# Editing a nanobody against a TraR/DksA family regulator

The target was a TraR/DksA family transcriptional regulator from Candidatus Jorgensenbacteria, possibly a single domain of it.

Target sequence: MSLSEKQIKEFETRLLAEKKEIEEGIEKMRADLDFGDDTDHLDEEADETEEMTKFIGVKKPLEEKMAAIDVALERIKNGTYDKCESCGKEIELEVLEAAPESGLCKSCKIK

Starting nanobody, numbered sequentially along the chain: DVQLVESGGGLVQPGGSLRLSCAASESIADVLYMAWYRQGPGEQRELVAVIFRLGITGYADSVKGRFTISRDNAKNMVYLLMSNLRPEDTAVYYCNRRRQGPWGQGTQVTVSS

Computed backbone of the complex, before any changes:
Amino acid sequence: MSLSEKQIKEFETRLLAEKKEIEEGIEKMRADLDFGDDTDHLDEEADETEEMTKFIGVKKPLEEKMAAIDVALERIKNGTYDKCESCGKEIELEVLEAAPESGLCKSCKIK
Amino acid sequence: DVQLVESGGGLVQPGGSLRLSCAASESIADVLYMAWYRQGPGEQRELVAVIFRLGITGYADSVKGRFTISRDNAKNMVYLLMSNLRPEDTAVYYCNRRRQGPWGQGTQVTVSS
């Protein structure tokens, strides 16, 4: 059974909120690294570079989640949100409740 | 003026587990993110894990799959559950809601046989 229009709208609202949260969070964390304020001098670049490397390690998984959210939002617009991208079967509600950006059903996620 | 008190550190053997706690003096419910940082011997403080207001989490590659950050807004607590600890995880661990706030004393984690 396909998700109801109401359920899809609820997931869309959650996806938009999560995307906004991630975008704001990444920007705030970047600003909080303080590598652009009193430390514009070159000799402090090594410390900022190391912090940026660790920030990139945290940032990359968040950006991957945002990309998955964008795909899910596009699939809502195209009417394919609840269809597994691999096998075409319906994605289980429990999968989408846990991760609304999911594009695969439970069995295909294991593969 | 928000105070952050880290606790739960200690001496553990490799492969061991610890749960760190961060108690905030004011509500953290509307804080955009809370994070755990660590500073090893002779190293700069580095971001380890982040948790957003909506519960979205992020982890440094070096701790991914081993550490879990969580928050309890009702208790104004942030936690870091560390499992499968390694000697390179030895550091003073700090929580913070942003760089503008003061850093706490931190809590020492030492992983040694």

No experiment stands behind these structures or binding outcomes; all are predictions.

## Round 1. Position 53

The starting design, the first reference, received the edit R to F at position 53 in CDR2. The arginine had formed a salt bridge and a backbone hydrogen bond with target E21. Modelling suggested poorer binding, and the reference was retained. The variant could not be placed reliably on the target, plausibly because an uncharged ring could not pair with the glutamate.

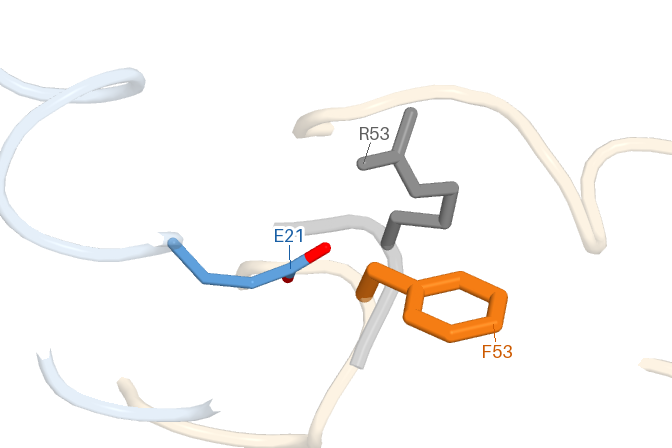
R to F at position 53 beside target E21, with the old side chain in gray, the new one in orange and target residues in blue. These views use one predicted model apiece and draw its polar contacts as dashes; the text goes by what most predictions agree on, which may be fewer bonds.

## Round 2. Positions 33 and 54

Two edits were combined: Y to R at position 33 in CDR1 and L to H at position 54 in CDR2. Y33 had rested on target K28 and M29 and hydrogen-bonded to D32, while L54 had contacted target A17, E18 and E21, with a backbone hydrogen bond to the last. Predicted affinity was greatly reduced, and both edits were discarded. No dependable binding geometry emerged. A positive charge near K28 or a more polar residue at 54 could have been responsible.

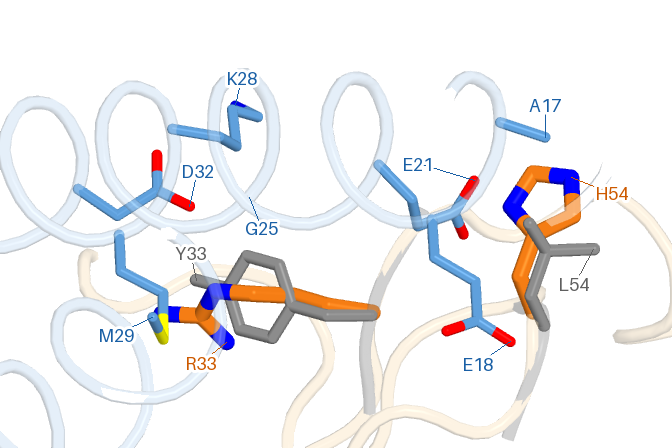
Y to R at position 33 and L to H at position 54, overlaid on the earlier pose, near target A17, E18, E21, K28, M29 and D32.

## Round 3. Position 53

The next edit, R to Y at position 53, again replaced the arginine paired with target E21. Computed affinity fell relative to the reference, so the arginine stayed. The variant's placement was uncertain. Tyrosine can donate a hydrogen bond, yet like phenylalanine it fell short, which pointed to a need for positive charge.

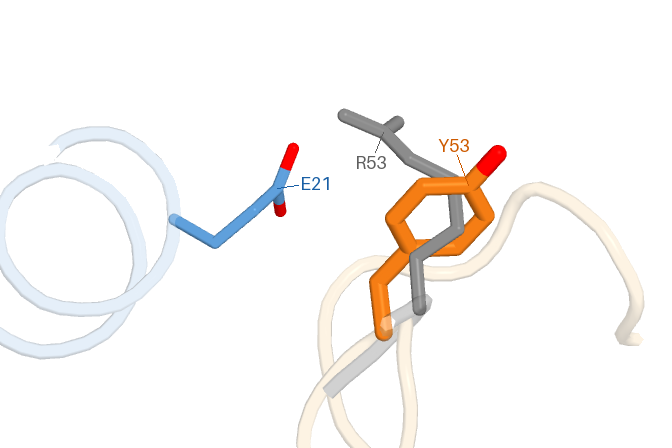
R to Y at position 53 beside target E21.

## Round 4. Position 52

This round tested F to T at position 52 in CDR2, where the ring had lain against target E21, G25, M29 and L62. The predicted change in binding was a decrease, and the edit was dropped. No trustworthy complex was obtained. Threonine was probably too short and polar to cover this largely nonpolar patch.

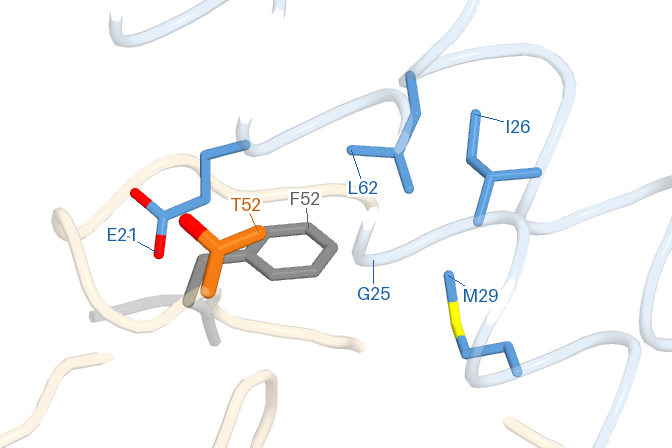
F to T at position 52 among target E21, G25, I26, M29 and L62.

## Round 5. Positions 33 and 59

The edits were Y to F at position 33 and Y to F at position 59 in CDR2. Y33 had contacted target K28 and M29 and hydrogen-bonded to D32; Y59 had only grazed target G57, V58 and P61. Recognition was predicted to continue essentially unaltered, and the reference stood.

F33 lay against target G25, K28 and M29 without the hydrogen bond, and F59 remained peripheral. Binder F52 lost its contact with M29, and binder R53 its backbone hydrogen bond to E21. The ring at 33 thus seemed more important than its hydroxyl.

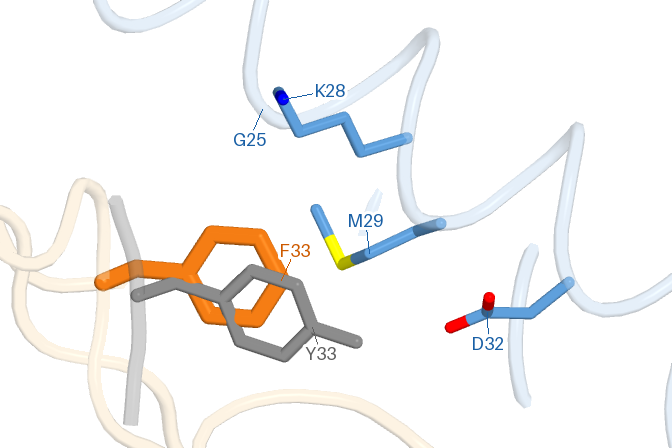
Y to F at position 33 near target G25, K28, M29 and D32.

## Round 6. Positions 52, 54 and 56

CDR2 received F to Q at position 52, L to Y at position 54 and I to W at position 56. On the target, F52 had covered E21, G25, M29 and L62; L54 had met A17, E18 and E21; and I56 had touched E18, I22 and K65. Modelling suggested much poorer binding, and none was kept. The complex could not be modelled with confidence. Added polarity at 52 and added bulk at 54 and 56 were possible, but inseparable, causes.

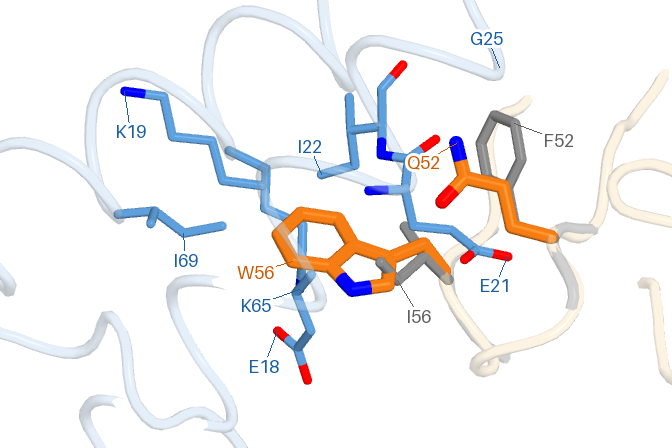
F to Q at position 52 and I to W at position 56, overlaid on the earlier pose, near target E18, E21, I22, G25 and K65.

## Round 7. Position 33

The edit Y to K at position 33 replaced the tyrosine that met target K28, M29 and D32. Predicted affinity was reduced, and the tyrosine was retained. No reliable pose was found. Although lysine might have paired with D32, it offered no flat surface for M29 and probably brought a like charge near K28, as arginine would have done.

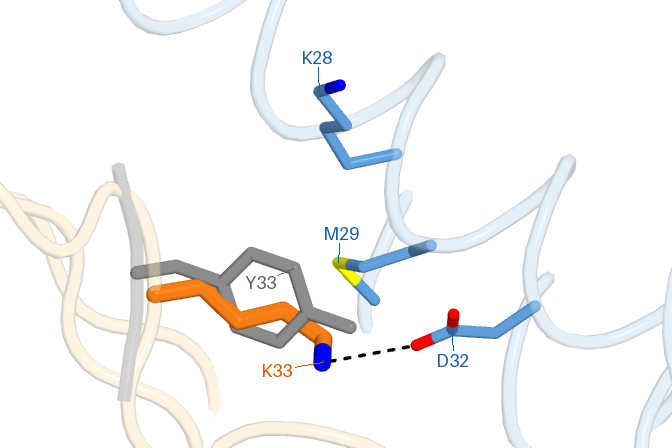
Y to K at position 33 near target K28, M29 and D32.

## Round 8. Positions 33, 56 and 58

Here Y to K at position 33 accompanied I to V at position 56 and G to I at position 58 in CDR2. On the target, Y33 had engaged K28, M29 and D32, I56 had met E18, I22 and K65, and G58 had brushed V58 and L62. Computed affinity fell sharply, leaving the reference in place. The binding geometry was unresolved. Because the loss exceeded that with lysine alone, shortening residue 56, enlarging residue 58, or both probably added to it.

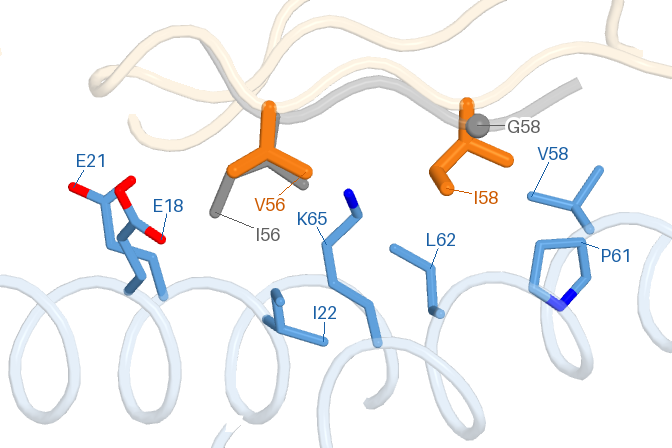
I to V at position 56 and G to I at position 58 near target E18, I22, V58, L62 and K65.

## Round 9. Positions 50 and 53

This round paired V to K at position 50 in CDR2 with R to Y at position 53. V50 had contacted target M29, and R53 had paired with target E21. The predicted change in binding was a large decrease, and both were rejected. No convincing placement emerged. Tyrosine alone had cost less, suggesting a further penalty for putting a charge against the methionine.

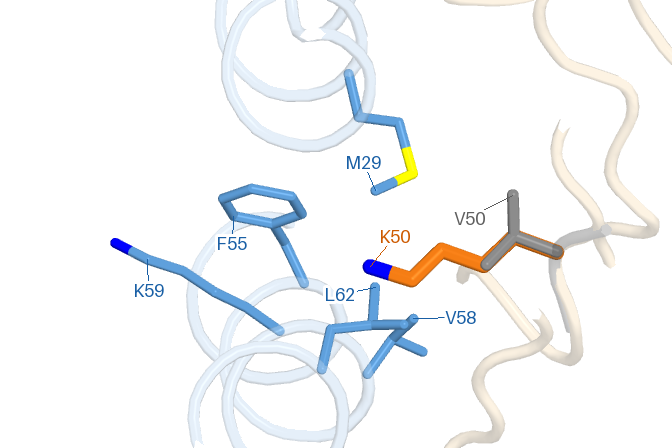
V to K at position 50, overlaid on the earlier pose, near target M29, F55, V58 and L62.

## Round 10. Positions 59 and 101

The edits were Y to E at position 59 and G to S at position 101 in CDR3. Y59 had skimmed target G57, V58 and P61, and G101 had no consistent partner. Recognition was predicted to improve, and this variant became the reference. E59 made the same marginal contacts and S101 still lacked a stable partner, so the contacts did not explain the gain.

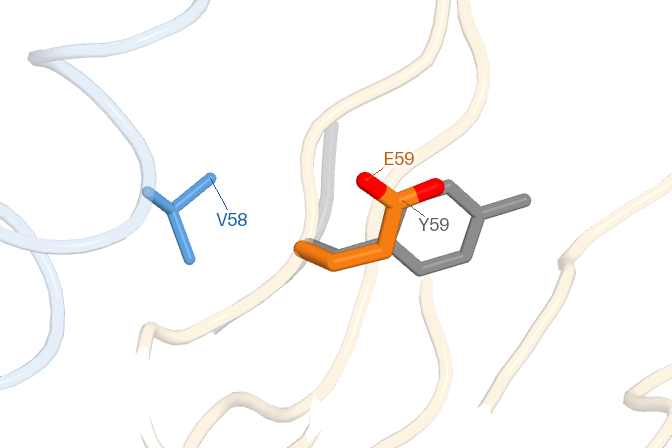
Y to E at position 59 near target V58.

## Round 11. Positions 32, 52 and 57

This variant combined L to I at position 32 in CDR1 with F to L at position 52 and T to P at position 57 in CDR2. On the target, L32 had touched E21, E24, G25 and K28; F52 had covered E21, I22, G25, M29 and L62; and T57 had grazed L62. Modelling suggested better binding, and all three were carried into a new reference.

I32 contacted only K28, L52 met E21 and I22, and P57 stayed marginal, while binder R53 gained a salt bridge to target E24. That bridge, or stiffening by proline, may have helped, but no single edit could be credited. Leucine, unlike threonine or glutamine, kept position 52 hydrophobic.

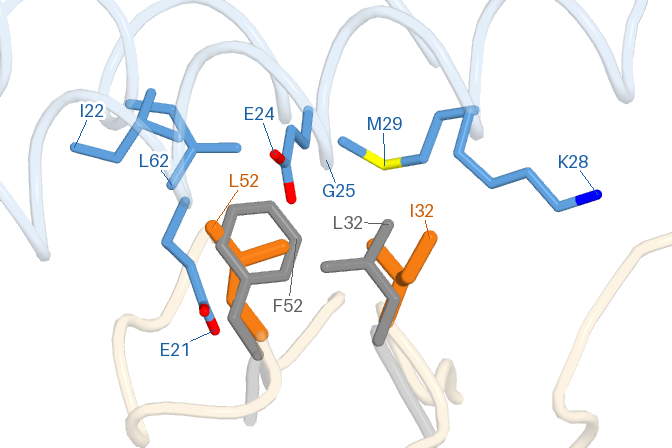
L to I at position 32 and F to L at position 52 near target E21, I22, E24, G25, K28, M29 and L62.

## Round 12. Position 99

The edit R to S at position 99 in CDR3 replaced an arginine that lay against target E51 and formed a salt bridge with it. Predicted affinity was about unchanged, and the reference was kept. S99 only brushed target K28 and D32, so the bridge apparently contributed little in this design.

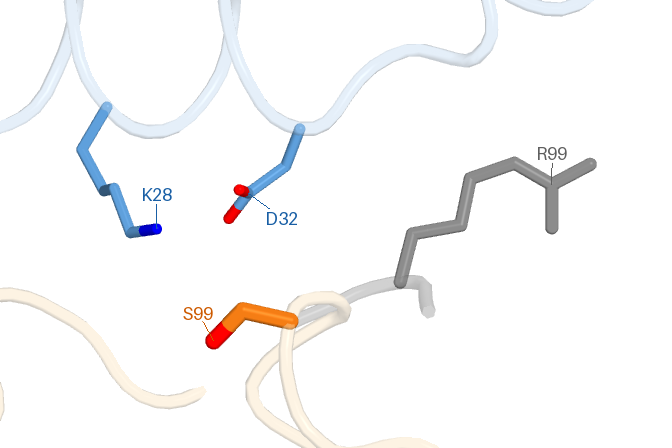
R to S at position 99, with the old binder overlaid on the new pose, near target K28 and D32.

## Round 13. Positions 32 and 53

The edits were I to D at position 32 and R to Y at position 53. I32 had rested on target K28, and R53 had bridged to target E21 and E24. Computed affinity fell steeply, and neither was adopted. The variant had no dependable pose. Together, the edits removed a positive charge and added a negative one near two target glutamates, probably an unfavorable exchange.

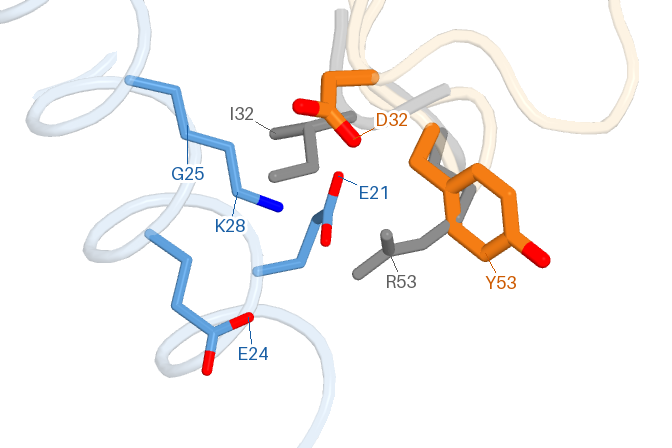
I to D at position 32 and R to Y at position 53 near target E21, E24, G25 and K28.

## Round 14. Position 98

This round tested R to I at position 98 in CDR3, where the arginine had sat close to the like charge of target K28. The predicted change in binding was an increase, and the variant became the reference.

I98 settled against target M29, D32 and L33, probably replacing repulsion with hydrophobic packing. Binder L47 gained contact with target K54, and binder R99 with target G36. These gains came despite binder R53 losing its bridge to E24 and binder E46 approaching the like-charged target E50.

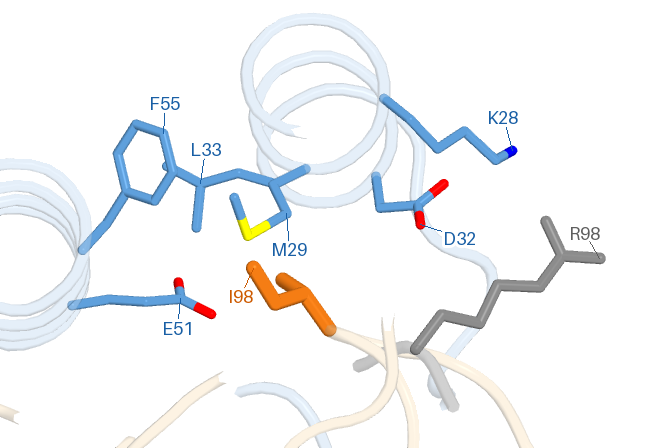
R to I at position 98 near target K28, M29, D32, L33, E51 and F55.

## Round 15. Positions 59 and 98

The edits were E to Y at position 59 and I to V at position 98. E59 had grazed target G57, V58 and P61, and I98 had contacted target M29, D32 and L33. Recognition was predicted to deteriorate greatly, and the reference stood.

Y59 remained marginal, and V98 reached only D32. Binder L47 lost target K54, and binder R99 lost its backbone hydrogen bonds to target D37 and D38. Valine may have been too short to anchor CDR3, although the reversion at 59 could also have contributed.

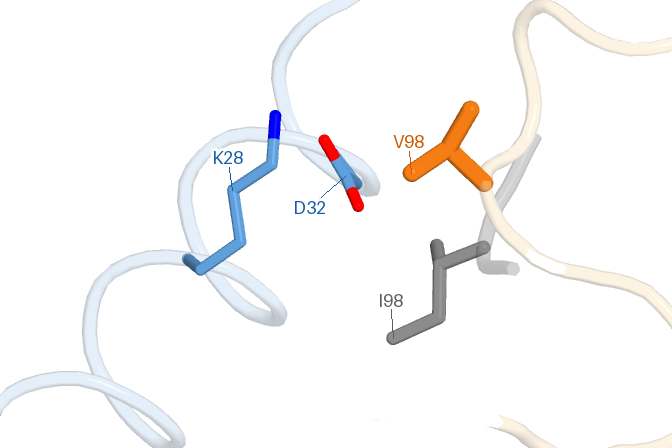
I to V at position 98, with the old binder overlaid on the new pose, near target K28 and D32.

## Round 16. Position 58

The edit G to H at position 58 replaced a glycine in faint contact with target V58, P61 and L62. Modelling suggested far poorer binding, and glycine was retained.

H58 pressed against V58 and P61, and other contacts shifted. Binder R45, R53 and L54 gained interactions with target K54, E24 and A17, respectively, while binder I32 lost target E24 and binder E46 lost its packing on K54 and its proximity to E50. Like isoleucine earlier, histidine may have crowded a close approach to the target helix.

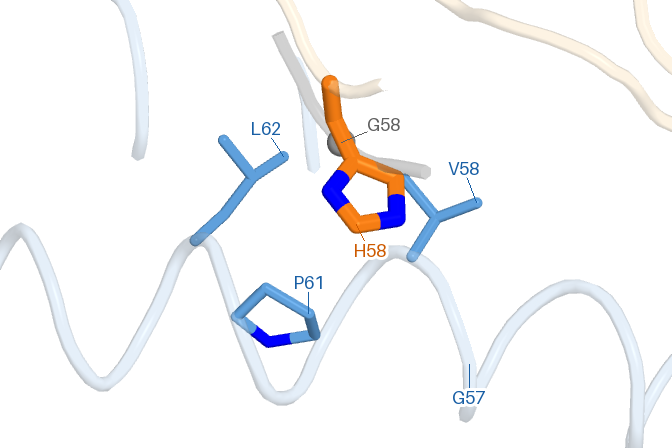
G to H at position 58 near target G57, V58, P61 and L62.

## Round 17. Position 100

The edit Q to K at position 100 in CDR3 replaced a glutamine that lightly touched target D32, G36, D37 and D38. Predicted affinity was roughly unchanged, and the reference was kept. K100 only skimmed D37 and D38, so a charge without a firm partner apparently added little.

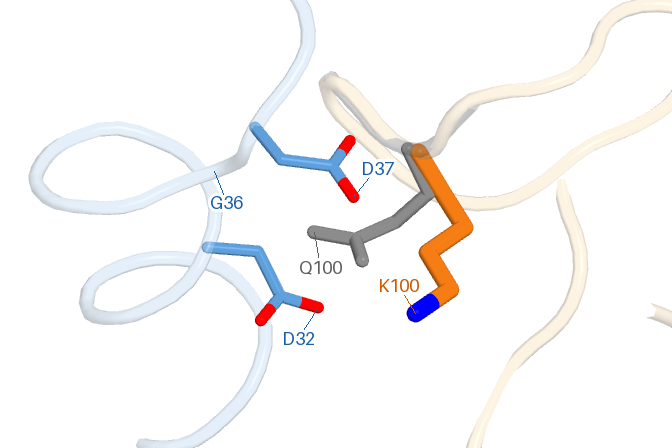
Q to K at position 100 near target D32, G36 and D37.

## The best design and the target's preferences

The best design came from round 14 and was predicted to bind far better than the start, with a confidently modelled interface. It differed by I32, L52, P57, E59, I98 and S101.

Final sequence: DVQLVESGGGLVQPGGSLRLSCAASESIADVIYMAWYRQGPGEQRELVAVILRLGIPGEADSVKGRFTISRDNAKNMVYLLMSNLRPEDTAVYYCNRIRQSPWGQGTQVTVSS

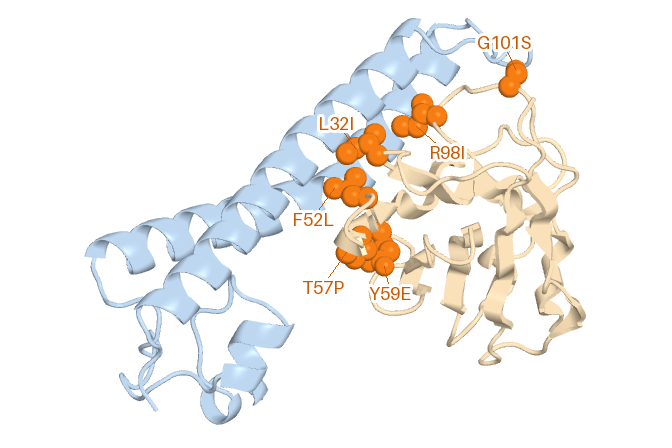
The final complex, with the target in pale blue, the binder in pale orange and side chains differing from the start as orange spheres.

The predictions favored hydrophobic coverage of the target's helices, with charges placed selectively. Binder I98, the only retained edit tested alone, covered target M29 and L33. An aromatic residue at binder position 33 suited K28 and M29, and R53 supplied a positive partner for E21. Aliphatic binder residues at 32, 50, 52, 54 and 56 completed this surface, reaching target E21, I22, K28, M29, V58 and L62.

Around this core, binder R99, S101 and W103 hydrogen-bonded to the target's acidic loop at D37 and D38, while framework E46 and D61 paired with target K54 and K60. Most of these contacts were not tested directly.

The predictions disfavored positive charge at binder positions 33 and 98, aromatic replacements at 53, polar residues at 52 and bulk in place of G58. With less certainty, since the edits came in combination, they also argued against charge at 32 or 50, changes at 54 and 56, and a shorter side chain at 98.